Scientist: The target is a YlxP-like protein from Bacillota: MYVGVQEVTGRVIGSSSLKDKRRVIQSGLTRIKNKFNLSVAEVGHQDDRQWTTLAMAGVGSDKSIVEKELRGALRLLEETDGLMILDTDVTFV

The starting nanobody, numbered sequentially, is: AVQLQASGGGFVQPGGSLRLSCAASGFTVSDASIGWFRQAPGKEREFVSAIAAWSGKTYYADSVKGRFTISRDNSKNTVYLQMNSLRAEDTATYYCAALDLFSGSGRRGYQYWGQGTQVTVSS

The two are predicted to dock like this:
Amino acid sequence: MYVGVQEVTGRVIGSSSLKDKRRVIQSGLTRIKNKFNLSVAEVGHQDDRQWTTLAMAGVGSDKSIVEKELRGALRLLEETDGLMILDTDVTFV
Amino acid sequence: AVQLQASGGGFVQPGGSLRLSCAASGFTVSDASIGWFRQAPGKEREFVSAIAAWSGKTYYADSVKGRFTISRDNSKNTVYLQMNSLRAEDTATYYCAALDLFSGSGRRGYQYWGQGTQVTVSS
């Protein structure tokens, strides 16, 4: 059994308000939830106009399958308009 | 070994232009997010611009938007920063850096940094 945890720190470029940042973030989280079997949430910088920390976790019997899901979610986040990824961390427990 | 080599700095008058180059070796530039950062004496290093690894989307700090353009030439394994309409406040040492998005180790941010290239904007 493998449990993979991925933490992503990013910045919403051009955000003029917390509402604008949250809209971009929620769009990204919703698309991840729709496409992948991952638990995902914003876990840091929730009150910052530009910064965000996102976390996601997946479970599976095959490490490479969990890695593929986490990488796919990361690619989807990178494709999110206005969200610039600044740091990532992947850990298996 | 992964290496980044920044070049193209120099002296320029206000309103002038420069193009910085960040040549990569040991990895393919489209496999990493490449960012430009700058640091003036006595100030913290600040973000200038970045180009995303997979999507190729570009990002700019508000202070340079509309004046600077980041681009990537995969055939030369190089990222460029075209700086137009330069101002005195753009004077700084400019660094390029790479972020490997799926590294599997603890939080790192941009992991690989080139040596800086000096940009001086003065009349």

Colleague: All structures and binding effects here are computed, and would need confirming by experiment.

Scientist: The first round swaps the binder's S103, a CDR3 residue without lasting target contact. Any binding penalty from S103→P?

Colleague: None; it's a predicted bonus, and this becomes the working design. Proline makes no lasting contact either, but binder G106 trades its hydrogen bond to target D89 for backbone pairing with V90, and binder R107 gains a salt bridge to D89. Proline probably stiffens the loop in a useful shape.

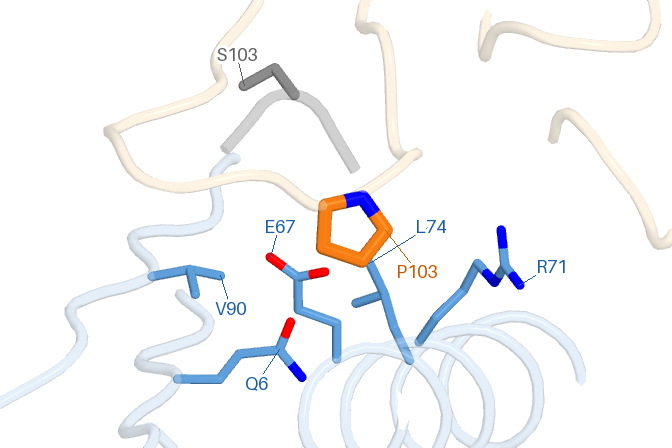
S103→P near target R71 and V90, with the old side chain gray, the new orange and target residues blue. Here and below, any dashes link polar atoms that lie close in one sampled model; the discussion ignores those that don't recur across predictions.

Scientist: In CDR2, Y59 lies against target I13, G82, L83 and M84, hydrogen-bonding to L83's backbone. Is Y59→D expected to enhance or reduce affinity?

Colleague: Expected to reduce it greatly. No reliable binding arrangement emerges, probably because a short, charged side chain cannot cover that largely nonpolar patch.

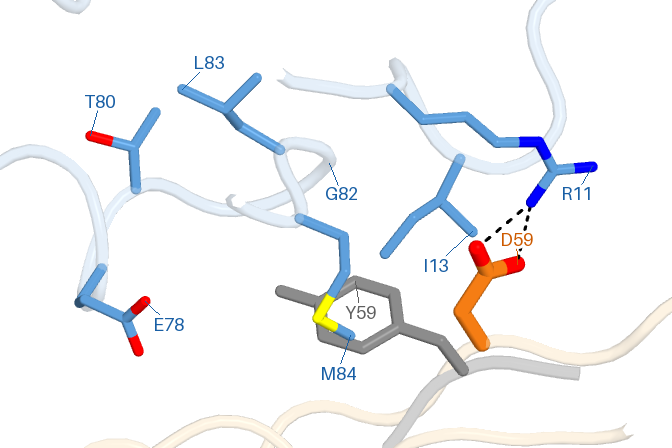
Y59→D beside target I13, L83 and M84.

Scientist: Our P103 has no persistent target partner. Does P103→G damage the interface?

Colleague: Yes, binding is predicted to suffer. Glycine grazes target V90, while binder G106 loses its V90 pairing and R107 its bridge to target D87. New salt bridges from binder R108 to target E7 and D87 apparently don't compensate, which suggests that loop stiffness matters.

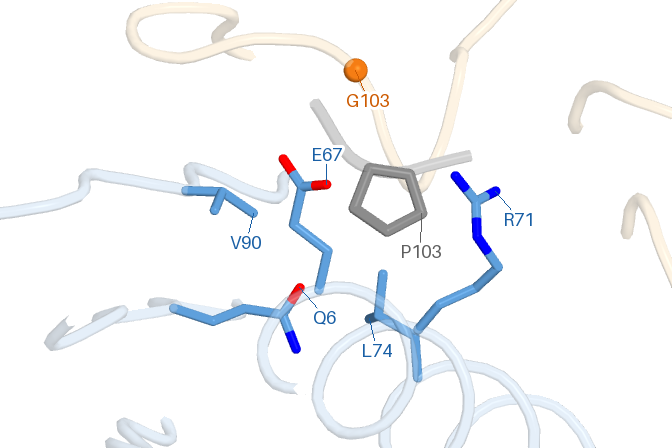
P103→G near target R71 and V90.

Scientist: CDR3's R108 pairs backbone to backbone with target T88. Predict the effect of R108→H on complex formation.

Colleague: It's predicted to leave it about the same. Histidine keeps that hydrogen bond, presumably because it needs no particular side chain. The working design retains arginine.

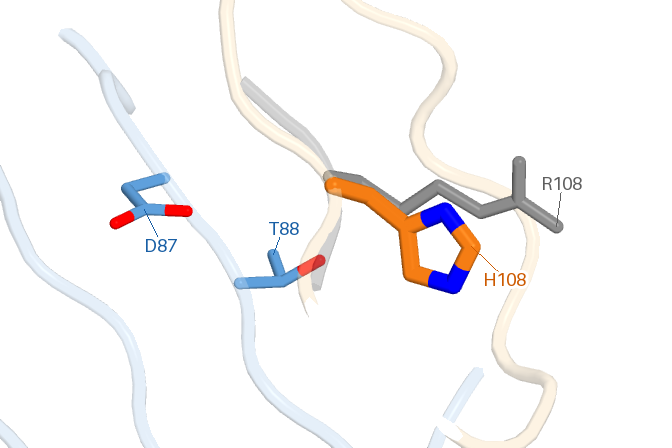
R108→H beside target D87 and T88.

Scientist: S33 in CDR1 just brushes target E78. Would S33→D be a gain or a loss for binding?

Colleague: A large predicted loss, with no dependable placement on the target. Aspartate may repel E78, which also hydrogen-bonds to the binder's CDR2 backbone.

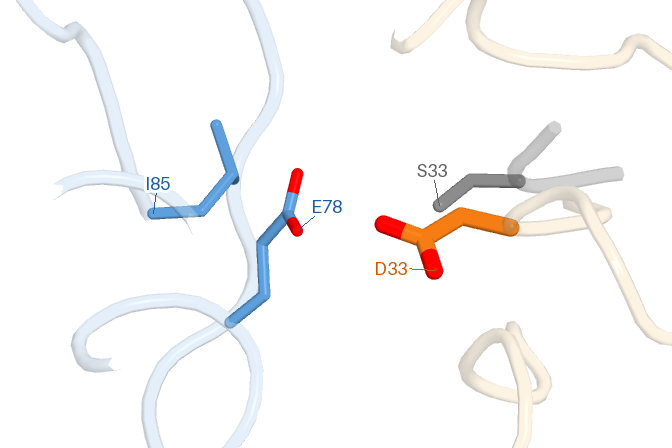
S33→D near target E78 and I85.

Scientist: G106 in CDR3 pairs with target V90's backbone. How does binding shift, if at all, with G106→L?

Colleague: It shifts sharply downward in the prediction, and the docking becomes uncertain. Approaching the target strand may require glycine's small size or unusual backbone angles.

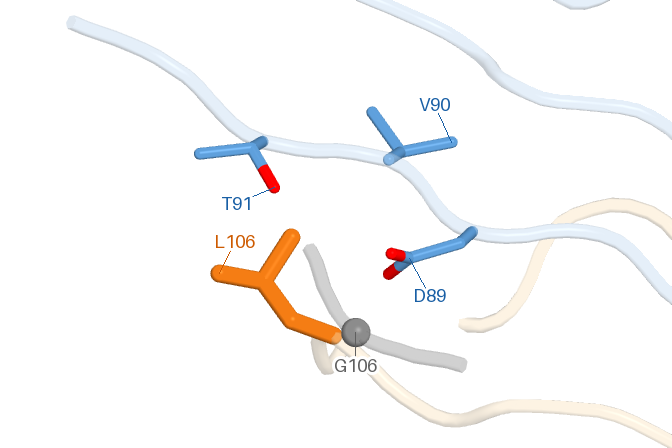
G106→L beside target D89, V90 and T91.

Scientist: Any penalty from G106→P, at that same partner of target V90?

Colleague: Yes, a predicted penalty. Proline only skims target D89, and binder R107 loses its bridge to D87 and its packing against both aspartates. Proline restricts the backbone and lacks an amide hydrogen, and either could explain the missing V90 pairing.

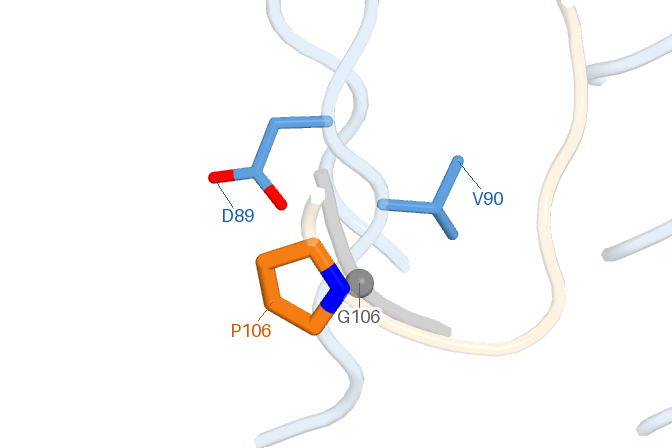
G106→P beside target D89 and V90.

Scientist: Back to binder Y59, on the target patch around I13 and M84. Should Y59→S enhance or reduce affinity?

Colleague: It's expected to reduce it severely, leaving no convincing complex. Serine keeps a hydroxyl, but probably cannot reach target L83's backbone or replace the ring's packing.

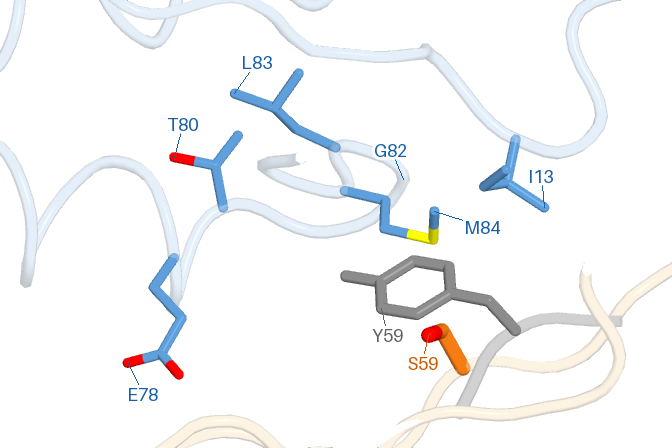
Y59→S near target I13, L83 and M84.

Scientist: CDR3's Y110 has only glancing contact with target L86. Can you tell me whether Y110→H damages the interface?

Colleague: Yes, predicted binding suffers badly, and the binder has no well-defined position. So light a contact doesn't explain that; tyrosine may support the loop's own shape.

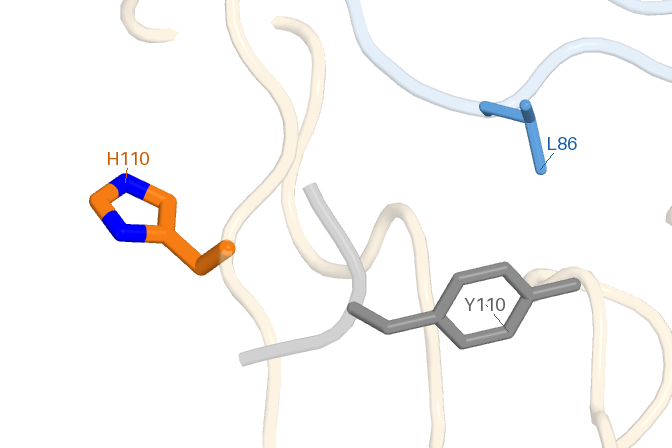
Y110→H beside target L86, overlaid on the earlier design's pose.

Scientist: A52 in CDR2 rests against target E78. What does A52→R do to complex formation?

Colleague: Complex formation is predicted to be strongly disfavoured, with no trustworthy arrangement. Although arginine complements glutamate's charge, it probably cannot fit where alanine sits.

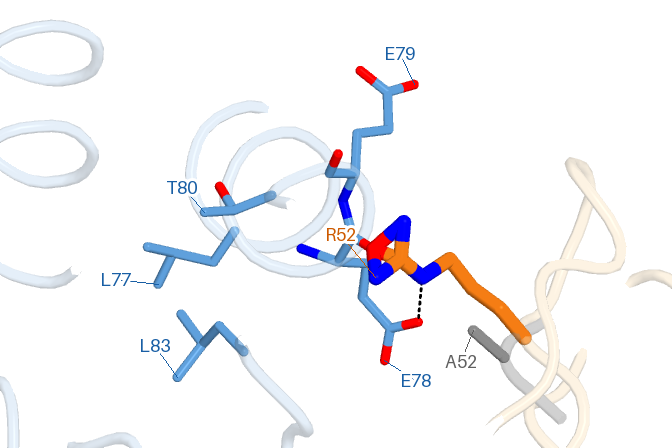
A52→R near target E78, E79 and L83.

Scientist: CDR3's R107 lies against target D87 and D89, forming salt bridges with both. Would R107→Y be a gain or a loss?

Colleague: A predicted loss. Tyrosine merely grazes target T88 and D89, and binder G106 and R108 lose their backbone pairing, although R108 now bridges to target E7 and D87. The positive charge at 107 likely helps hold the loop along this acidic strand.

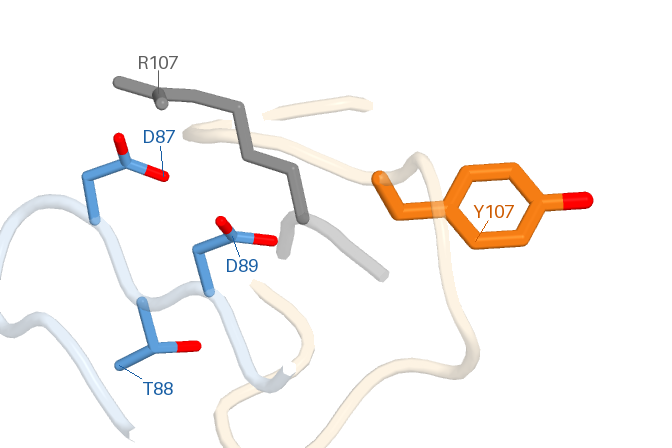
R107→Y beside target D87, T88 and D89.

Scientist: Binder Y59 both packs against the target and bonds to its L83 backbone. How does binding shift with Y59→W?

Colleague: Downward, as modelled. Tryptophan still covers target I13, L83 and M84, but loses the hydrogen bond and the G82 contact, while binder L101 comes off target I85. An aromatic ring seems to do only part of tyrosine's job.

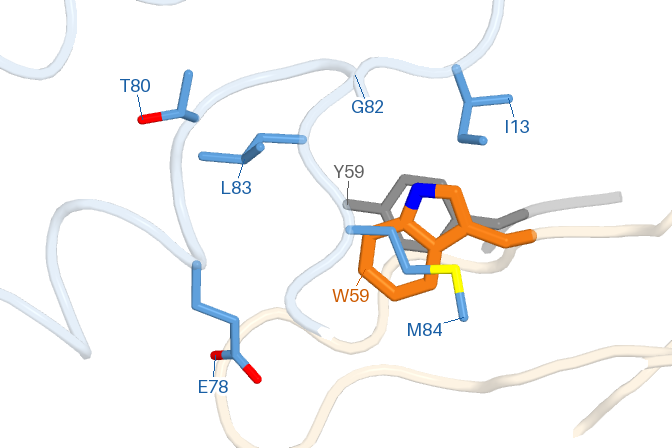
Y59→W among target I13, G82, L83 and M84.

Scientist: L101 in CDR3 sits against target E78 and I85. Any binding penalty from L101→F?

Colleague: None; it's a computed bonus, and it joins P103 in the working design. Phenylalanine packs against target L74 and I85, and its backbone hydrogen-bonds to R71, though binder F102 loses contact with that arginine. The larger ring probably fills the nonpolar space between helix and strand better.

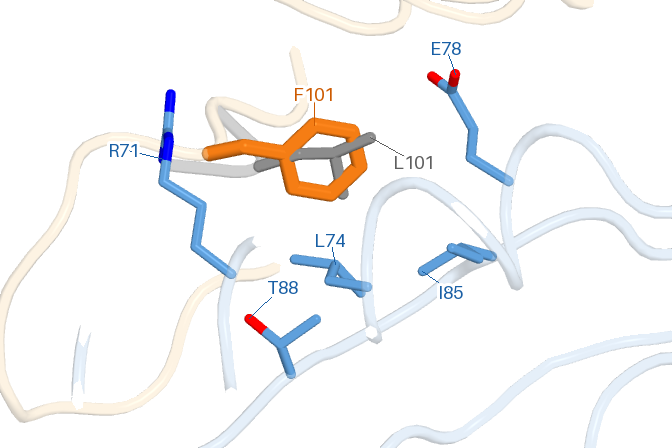
L101→F among target R71, L74 and I85.

Scientist: CDR1's A32 makes no sustained target contact. Is A32→M expected to be affinity-enhancing or affinity-reducing?

Colleague: Expected to be strongly reducing. Methionine finds no target partner either. Binder S55 loses its hydrogen bond to target E78's backbone and L99 leaves target I85, while F102 regains target R71. The added bulk may displace neighbouring loops.

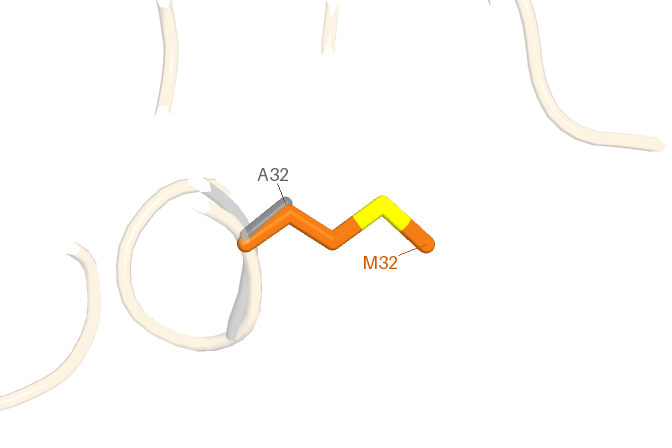
A32→M, with no target residue close enough to draw.

Scientist: G109 in CDR3 lightly touches target L86 and D87. Does G109→Y damage the interface?

Colleague: Yes, modelled binding suffers greatly, with no settled way of docking. There is probably no room for a ring, or the loop needs glycine's flexibility here.

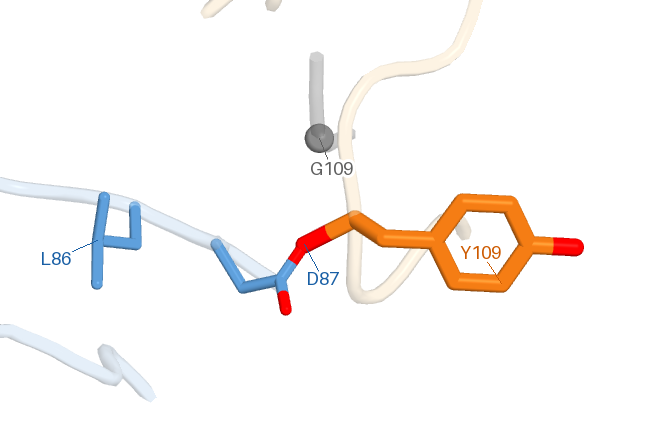
G109→Y beside target L86 and D87.

Scientist: Binder Y59 covers target I13 and G82 through M84. Predict the outcome of Y59→R.

Colleague: Complex formation is predicted to be heavily disfavoured, and no credible fit appears. Despite acidic target residues nearby, a flexible, charged chain seems a poor substitute for a ring on this patch.

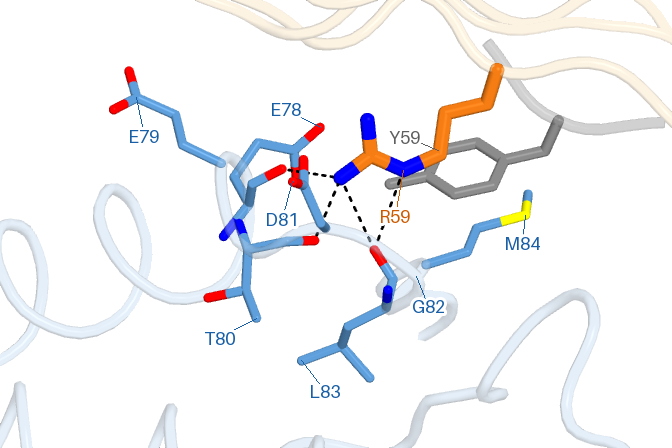
Y59→R near target E78, D81 and M84.

Scientist: A50 in CDR2 scarcely reaches target M84. Would A50→V be a gain or a loss?

Colleague: A predicted gain, and the working design takes it. Valine packs against M84, which binder F47 and Y59 also touch. Its extra methyl groups probably close a small hydrophobic gap.

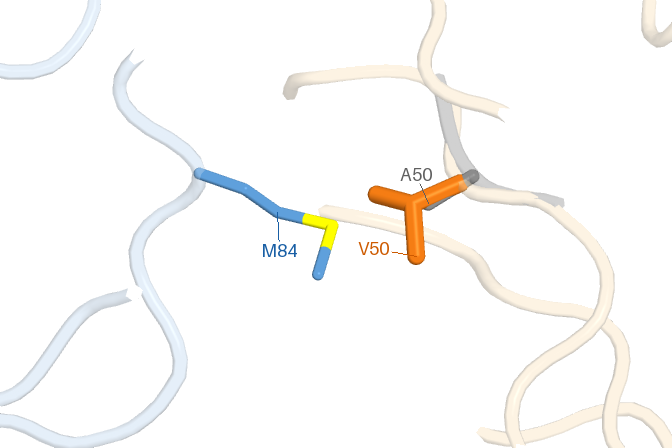
A50→V beside target M84.

Scientist: Which design is best overall?

Colleague: A50→V/L101→F/S103→P, predicted to bind far better than the start, with a confidently modelled interface: AVQLQASGGGFVQPGGSLRLSCAASGFTVSDASIGWFRQAPGKEREFVSVIAAWSGKTYYADSVKGRFTISRDNSKNTVYLQMNSLRAEDTATYYCAALDFFPGSGRRGYQYWGQGTQVTVSS

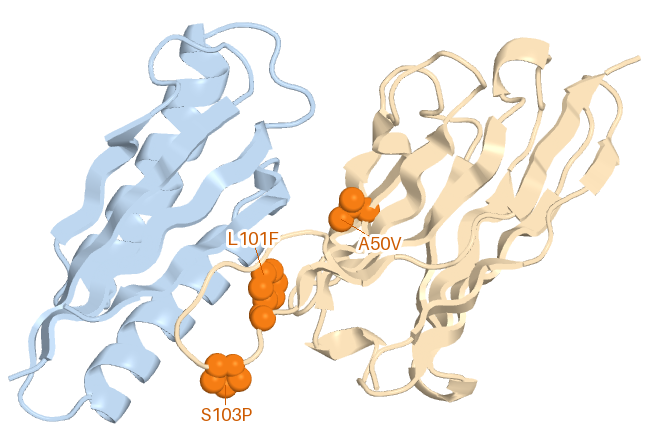
The final complex, with the target pale blue, the binder pale orange and the A50→V/L101→F/S103→P side chains as orange spheres.

Scientist: What does this target want from a binder?

Colleague: The predictions favour fitted nonpolar packing: binder F47, V50 and Y59 around target M84, and F101 between target L74 and I85. At 59, tyrosine's ring and hydrogen bond outdo every replacement tried. Binder W54 lies along the target helix, while the backbone from A53 to S55 holds target E78, though no swap probes those residues.

Along the target's strand, they favour backbone pairing from binder G106 and residue 108, where histidine serves about as well as arginine. They also favour a positive R107 facing target D87 and D89, and proline at 103, probably to steady the loop.

They argue against bulk at binder positions 32, 52, 106 and 109, negative charge at 33, and histidine at 110. Even residues that hardly meet the target can be costly to change.